# Fitting a minibinder to the twitching motility protein PilT

The target is a gammaproteobacterial sequence annotated as the twitching motility protein PilT, and may represent a single domain.

Target sequence: MTAYLDVSTILSPLLTQFQPESVLIVGETARDFYQDKNDTRSQVLTTPFNLDKLSTIVTVDLAIISEITDTLVKPQALEWLGMIRNCYAQHIIVISDIEQSTQQGWQLADFLGMGMKHVATTAKYQIFSYAIENYQLKREWQNSQFWANPENYDKYRW

The starting design is a 65-residue minibinder: NEDEEEEREYLRILRKILRKRVKVINRALARLADDDDDEEEVARLRSQKLKIARRLFKIEMRLRQ

The predicted pose of the binder on its target:
């Protein structure tokens, strides 16, 4: 096994299983990977990512967010994401450019501190989710190798 | 110490109040959806929600210590 996942391969099962009633798309990278253009409740935010732009959106079921961790100074990105989590989206997927977000100072603990879980890593991106219950654990459980190892079982109880 | 715990308790109460206010605003915005005659009220509610969202984030950062 050496197949590499891309972002579309990760997002498609999440969207199919979750079936969000409304979607917010943030950043060009998220828009490029988002395939369903027929969603009448979809909203798109692009640069610049001023906090005031949040006043232009209605609350959504799912926000798919890119570029925020990559392009904003970390304290501003944390506030932006925290406000989305608290007031604008029930569920979140973050697509974070590994190189650019690391340059902004992001570490795994920052994502975990926001209540997010690691979903996957591709060559260029790391992907986190917020409040997408049981989807990742169910997929890992269906790949029975993880449940035969107690160490893996503890890793996915987060 | 007691002062820090009193501040945390106050922040937890304020967080709960602000969360309720956001729910009320969301419900009002849902009632006003697709009604062009209420653009001023929609803008006012969205501005108020943004201010509350910023306060909630700051409260959460204070509570994480």
């Amino acid at each position: 096994m050496t197949a590499y996942l891309d972002v579309s391969t990760i997002l498609s099962p999440l969207l199919t299983q979750f079936q969000p009633e409304s979607v917010l798309i943030v950043g060009e990278t998220a828009r490029d990977f988002y395939q369903d253009k027929n969603d009448t409740r979809s909203q798109v935010l692009t640069t610049p990512f001023n906090l005031d732009k949040l006043s232009t959106i209605v609350t959504v079921d799912l926000a798919i967010i890119s570029e925020i961790t990559d392009t904003l100074v970390k304290p501003q990105a944390l506030e932006w994401l925290g406000m989305i989590r608290n007031c604008y989206a029930q569920h979140i997927i973050v697509i974070s450019d590994i190189e650019q977000s690391t340059q902004q100072g992001w570490q795994l603990a920052d994502f975990l501190g926001m209540g997010m879980k690691h979903v996957a890593t591709t060559a260029k991106y790391q992907i986190f989710s917020y409040a997408i219950e049981n989807y990742q654990l169910k997929r890992e459980w269906q790949n029975s190798q993880f449940w035969a190892n107690p160490e893996n079982y503890d890793k996915y109880r987060w | 110490n007691e002062d820090e715990e009193e501040e945390r308790e106050y922040l937890r109460i304020l967080r709960k109040i602000l969360r309720k206010r956001v729910k009320v605003i969301n419900r009002a915005l849902a009632r006003l959806a697709d009604d062009d005659d209420d653009e001023e009220e929609v803008a006012r509610l969205r501005s108020q929600k943004l201010k509350i969202a910023r306060r909630l984030f700051k409260i959460e950062m204070r509570l994480r210590q």

The target site comprises a helical stretch from Leu51 to Thr56, a loop ending at Thr59, a helical stretch from Leu78 to Tyr88, and Gly113 and Met114. The binder meets it mainly through helix 2. All structures and binding changes here are computed, not measured in the laboratory.

Each step edits the template, meaning the best design so far, and is compared with it. Edits always refer to the binder.

## Step 1: E2P, N26D, E60D

With E2P, N26D and E60D, there is reason to expect stronger binding. In helix 1, Asn26 only grazes target Thr59, whereas Asp26 hydrogen-bonds to it, plausibly because a carboxylate is a good acceptor for a hydroxyl. In helix 2, the shorter Asp60 keeps the glutamate's salt bridge to target Arg85 and hydrogen bond to Asn86. Position 2 has no lasting contact, and binder Arg64 stops packing on target Gly113. No edit can be credited alone, but all three enter the template.

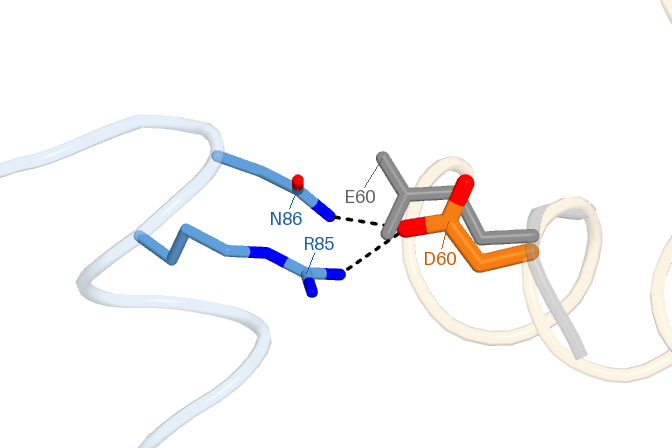
E60D near target Arg85 and Asn86, with the old binder laid onto the new pose, the old side chain gray, the new one orange and target residues blue. The close-ups each come from a single predicted structure, whose polar contacts are dashed; the description keeps to bonds found in a majority of the models.

## Step 2: D26K, R54A, F57Y

The variant with D26K, R54A and F57Y has much lower predicted affinity. It cannot be placed reliably, so only the old contacts guide us. Lysine reverses the charge facing target Thr59, and alanine cannot reproduce Arg54's salt bridge to target Glu79. Binder Phe57 lies against target Leu78, Glu79 and Gly82, where an added hydroxyl may not fit. The template stays.

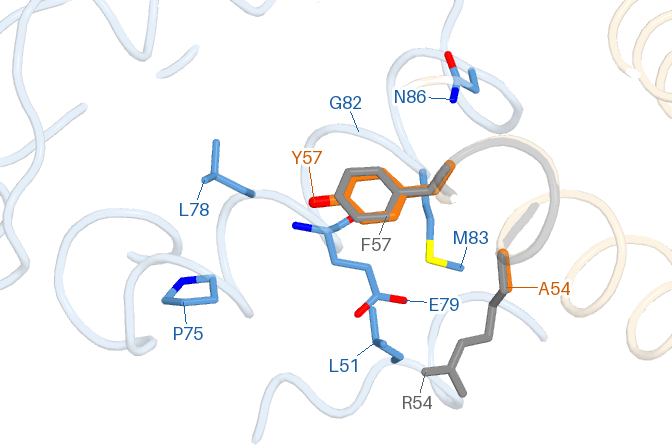
F57Y and R54A laid onto the template's pose, near target Leu78, Glu79, Gly82 and Met83.

## Step 3: K16M, D26E, F57I

Against the template, K16M, D26E and F57I are predicted to give a far poorer binder, with no trustworthy pose. Binder Lys16 has no regular partner, which directs suspicion elsewhere. Glutamate may overreach target Thr59, and branched isoleucine may cover target Gly82 less well than a flat ring does. None is kept.

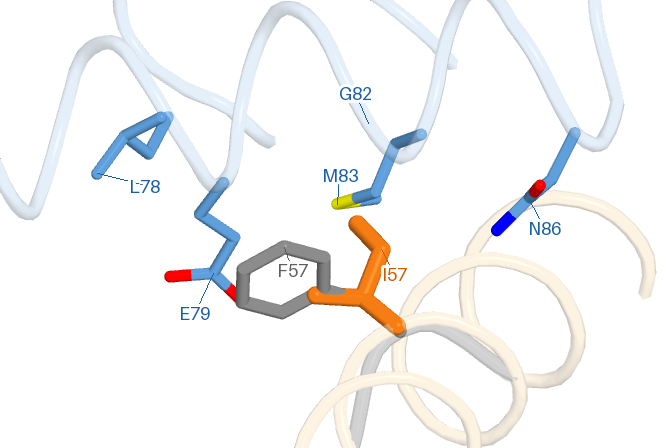
F57I laid onto the template's pose, beside target Leu78, Glu79 and Gly82.

## Step 4: R46I, K49Y, R54Y

Together, R46I, K49Y and R54Y probably weaken binding greatly, and the modelled placement is uncertain. Binder Lys49 hydrogen-bonds to target Thr59 and the Cys87 backbone while packing on Cys87 and Tyr88. A rigid tyrosine is unlikely to do all of this. Isoleucine also cannot supply Arg46's hydrogen bond to the target Thr56 backbone, and Tyr54 lacks the charge to pair with target Glu79. The edits are dropped.

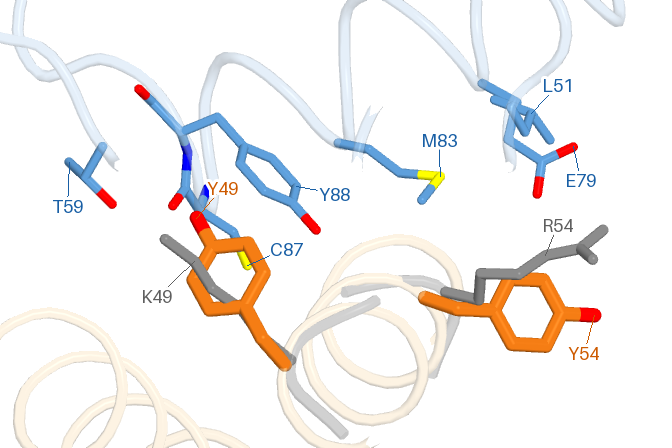
R54Y and K49Y laid onto the template's pose, near target Thr59, Glu79, Cys87 and Tyr88.

## Step 5: A53M, F57Y, R64N

Following A53M, F57Y and R64N, predicted binding falls sharply and no dependable complex emerges. Binder Ala53 already touches target Met83 and Cys87 with just a methyl group, so methionine may crowd them. Asn64 removes a positive charge near target Arg85, but any benefit is hidden, and the hydroxyl at position 57 is again a suspect. The template stands.

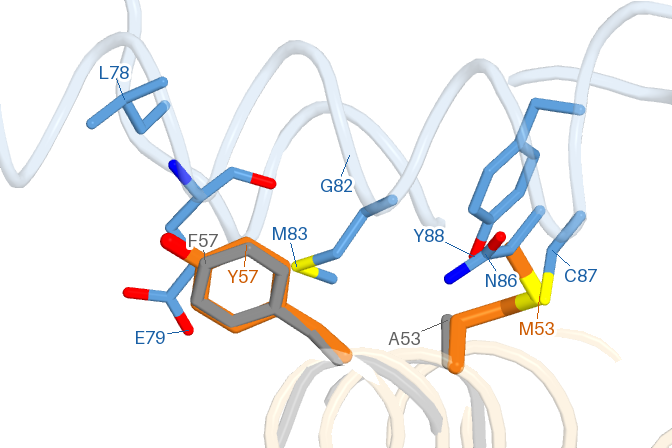
F57Y and A53M laid onto the template's pose, against target Gly82, Met83 and Cys87.

## Step 6: K23E, D26E, L50H

For K23E, D26E and L50H, there is reason to expect much weaker binding, though the pose is unresolved. Binder Leu50 rests on target Leu54, Ser55 and Met83, a largely nonpolar patch that may suit histidine poorly. Glu26 again lengthens the partner of target Thr59, while Lys23 has no stable contact to lose. The variant is set aside.

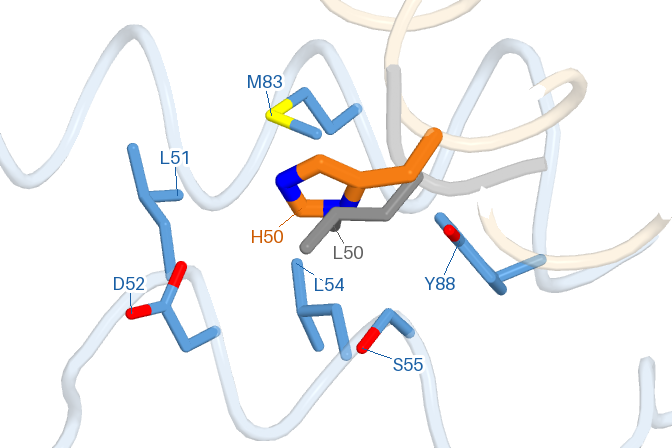
L50H beside target Leu54, Ser55 and Met83.

## Step 7: I17R, R46K, L56M

The variant with I17R, R46K and L56M has higher predicted affinity. In helix 2, Leu56 only brushes target Asn86 and Cys87, whereas Met56 packs on both, perhaps because its unbranched chain reaches farther. Lys46 still rests on target Ser55 but gives up the hydrogen bond to Thr56. Position 17 stays off the interface.

Binder Arg15 also gains a hydrogen bond to target Asn86 and approaches the like-charged Arg85, from which binder Arg64 withdraws. Improved packing is a plausible, unisolated cause of the gain. All three edits are carried forward.

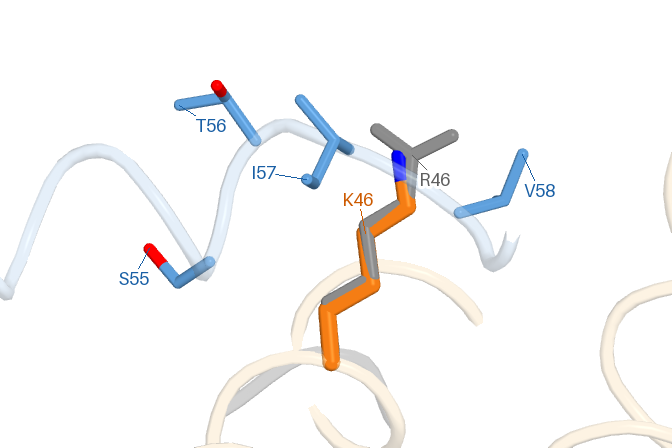
R46K near target Ser55 and Thr56.

## Step 8: K49R, R54Q, F57Y

Against the template, K49R, R54Q and F57Y are predicted to bind far less well, without a credible pose. Arginine keeps the charge of Lys49, but its broad tip may not fit between target Thr59 and Cys87. Glutamine forfeits the salt bridge to target Glu79. Because Tyr57 is also present, the cause remains open. The template is retained.

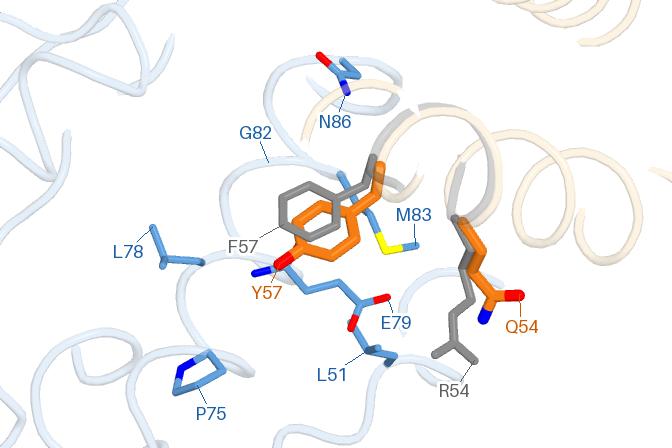
F57Y and R54Q laid onto the template's pose, near target Leu78, Glu79 and Met83.

## Step 9: K46E, M56R, F57Y

K46E, M56R and F57Y are likely to weaken binding severely, and the new contacts cannot be read reliably. Glutamate reverses the charge beside target Ser55. Arginine replaces the methionine covering target Asn86 and Cys87, putting a charge where nonpolar packing seems useful. Tyr57 again clouds the attribution, and the edits are discarded.

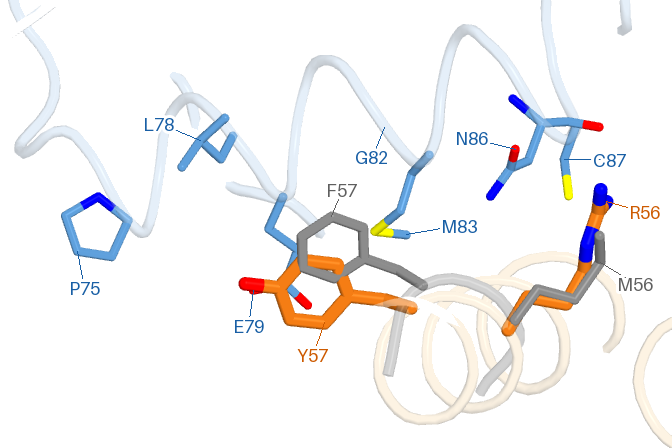
F57Y and M56R laid onto the template's pose, near target Gly82, Asn86 and Cys87.

## Step 10: R19F, D26N, A53Y

Following R19F, D26N and A53Y, modelled binding is greatly reduced, with no convincing placement. Binder Arg19 only skims target Asn86, and Asn26 was accommodated in the starting design. The likeliest difficulty is therefore Tyr53, a large ring in a methyl-sized space against target Met83 and Cys87. The template is unchanged.

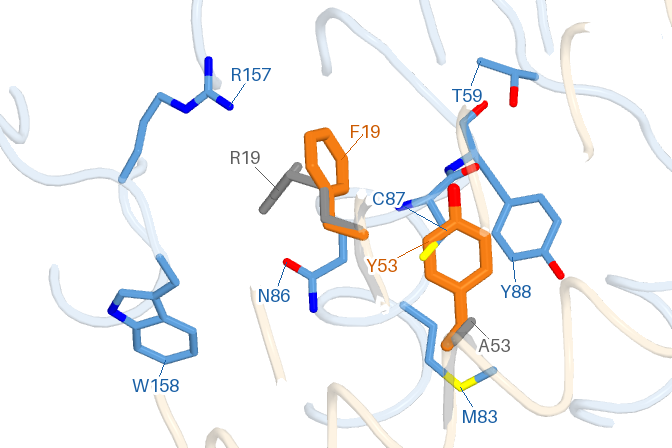
A53Y and R19F laid onto the template's pose, near target Met83, Asn86 and Cys87.

## Step 11: R15Y, A53H, R54F

With R15Y, A53H and R54F, there is reason to expect a steep loss of binding, and the pose is again doubtful. The edits remove binder Arg15, which hydrogen-bonds to target Asn86, and Arg54, which pairs with target Glu79. Yet His53 may matter more, since every enlargement of Ala53 so far has accompanied a large predicted loss. None is adopted.

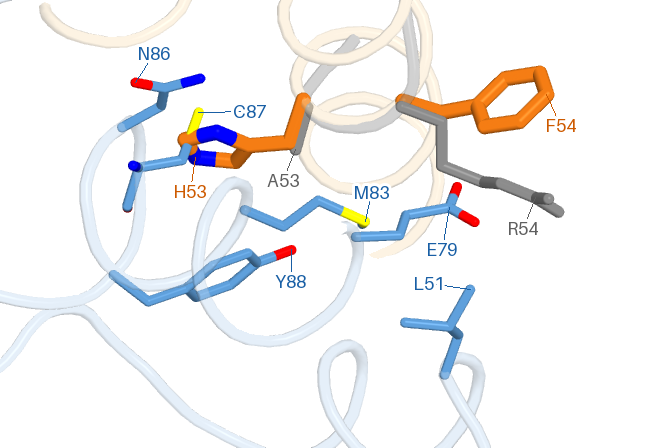
A53H and R54F laid onto the template's pose, near target Glu79, Met83 and Cys87.

## Step 12: K49V, L50I, R64I

The variant with K49V, L50I and R64I has far lower predicted affinity. Val49, short and unable to hydrogen-bond through its side chain, retains only the packing on target Tyr88. Ile50 touches target Leu54 and Ser55 but misses Met83, suggesting that shape matters as well as hydrophobicity. Position 64 loses its faint contact with target Gly113. Binder Lys46 and Met56 also leave target Ser55 and Cys87, respectively. The template stays.

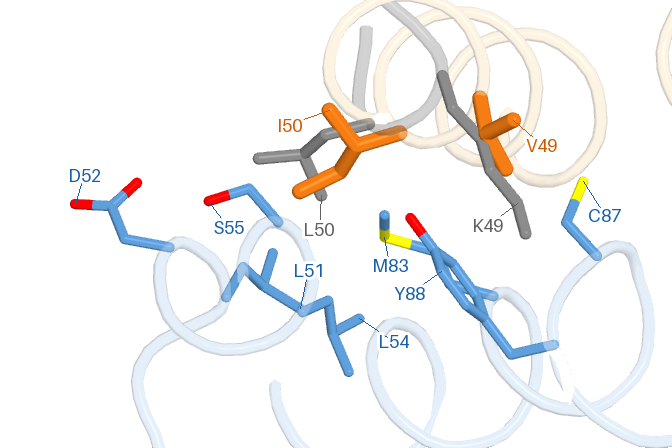
L50I and K49V among target Leu54, Met83, Cys87 and Tyr88.

## Step 13: R15W, S47Q, R54A

Against the template, R15W, S47Q and R54A are predicted to give a better binder. Trp15, in helix 1, trades a hydrogen bond to target Asn86 for packing on it and removes a positive charge near target Arg85, although binder Arg64 moves back toward that residue. Gln47 lightly touches target Ser55, where serine had no steady contact.

Ala54 loses the salt bridge to target Glu79 and most of the contact with Met83. That bridge is evidently dispensable here, which shifts suspicion in step 2 toward the other edits. All three edits join the template.

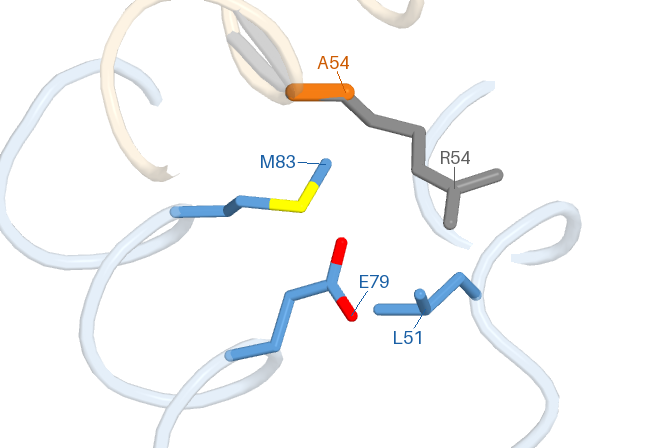
R54A facing target Glu79 and Met83.

## Step 14: D26Y, A53G, F57Y

D26Y, A53G and F57Y probably weaken binding substantially, and the binder shifts. Tyr26 packs on target Thr59 without the hydrogen bond. Gly53 scarcely reaches target Met83 and Cys87, and glycine may also loosen the helix. Tyr57 keeps target Leu78 and Glu79 but leaves Gly82. Target Cys87 further loses its hydrogen bond from binder Lys49 and its packing with Met56. Position 53 thus appears sensitive to shrinking as well as growth. The variant is dropped.

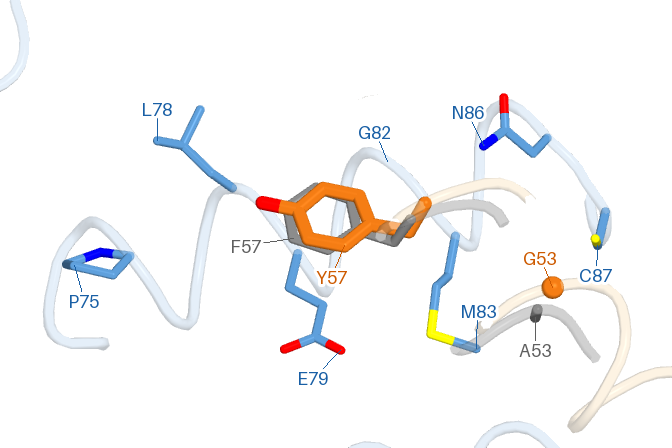
F57Y and A53G beside target Glu79, Gly82, Met83 and Cys87.

## Step 15: V22P, L50V, M56S

Following V22P, L50V and M56S, predicted binding is much reduced and the pose moves. Pro22 still touches target Cys87 but may distort helix 1. The shorter Val50 keeps target Leu54 and Ser55 while losing Asp52, and Ser56 meets target Asn86 instead of Cys87.

Binder Lys49 lets go of target Cys87, and Asp60 loses its hydrogen bond to Asn86. New packing of binder Ala53 on target Tyr88, and of Arg64 on target Met114, apparently cannot compensate. The template stands.

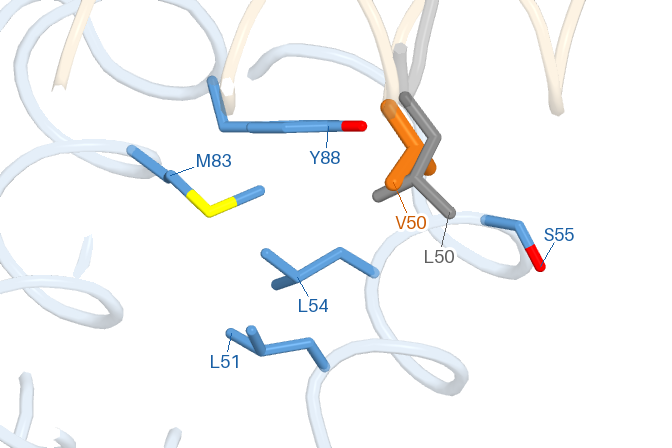
L50V near target Leu54 and Ser55, with the old binder laid onto the new pose.

## Step 16: D3L, L14R, A54R

With D3L, L14R and A54R, there is reason to expect binding that is neither clearly stronger nor weaker. Positions 3 and 14 make no persistent contact before or after. Arg54 restores the salt bridge to target Glu79 and the packing on Met83, to no evident benefit. The cost of ordering and desolvating these charged side chains may offset their attraction. The template is kept.

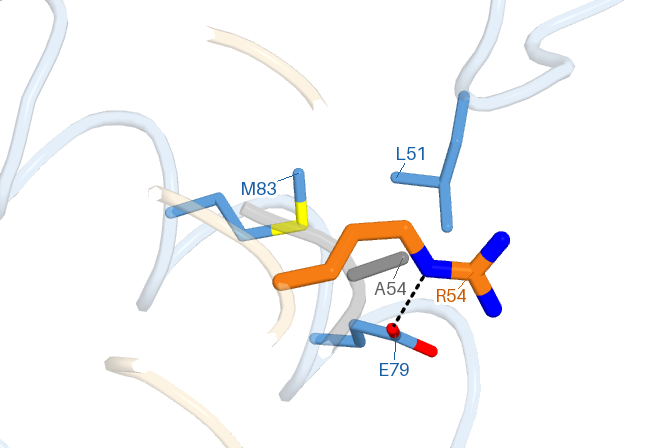
A54R facing target Glu79 and Met83.

## What this target favors

The best design is that of step 13, carrying E2P, R15W, I17R, N26D, R46K, S47Q, R54A, L56M and E60D. It has a confidently modelled interface and is predicted to bind far better than the start.

Final sequence: NPDEEEEREYLRILWKRLRKRVKVIDRALARLADDDDDEEEVARLKQQKLKIAARMFKIDMRLRQ

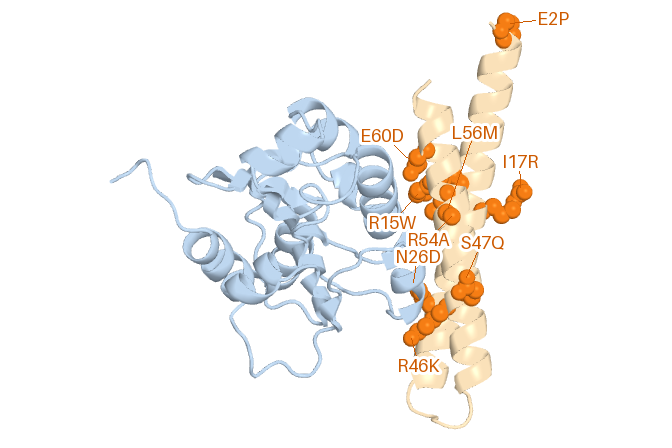
The whole final complex, with the target pale blue, the binder pale orange and side chains that differ from the start as orange spheres.

Because the edits come in groups, each preference is an inference. The predictions favor a closely fitted nonpolar center: binder Leu50 on target Leu54 and Ser55, a small Ala53 against Met83 and Cys87, and the flat, hydroxyl-free Phe57 over Leu78, Glu79 and Gly82. Binder Val22 and Met56 cover target Cys87, Trp15 covers Asn86, and Lys46 rests on Ser55.

Around this center they favor polar groups of the appropriate reach. Binder Lys49 links target Thr59 to the Cys87 backbone, Asp26 also engages Thr59, and Asp60 pairs with Arg85 and Asn86. Binder Arg64 hydrogen-bonds to the target Gly113 backbone despite lying near Arg85, while a salt bridge from position 54 to target Glu79 appears optional.

The predictions argue against resizing binder Ala53, replacing Lys49, Leu50 or Phe57 even with close relatives, lengthening Asp26, or putting a charged or small polar side chain at position 56.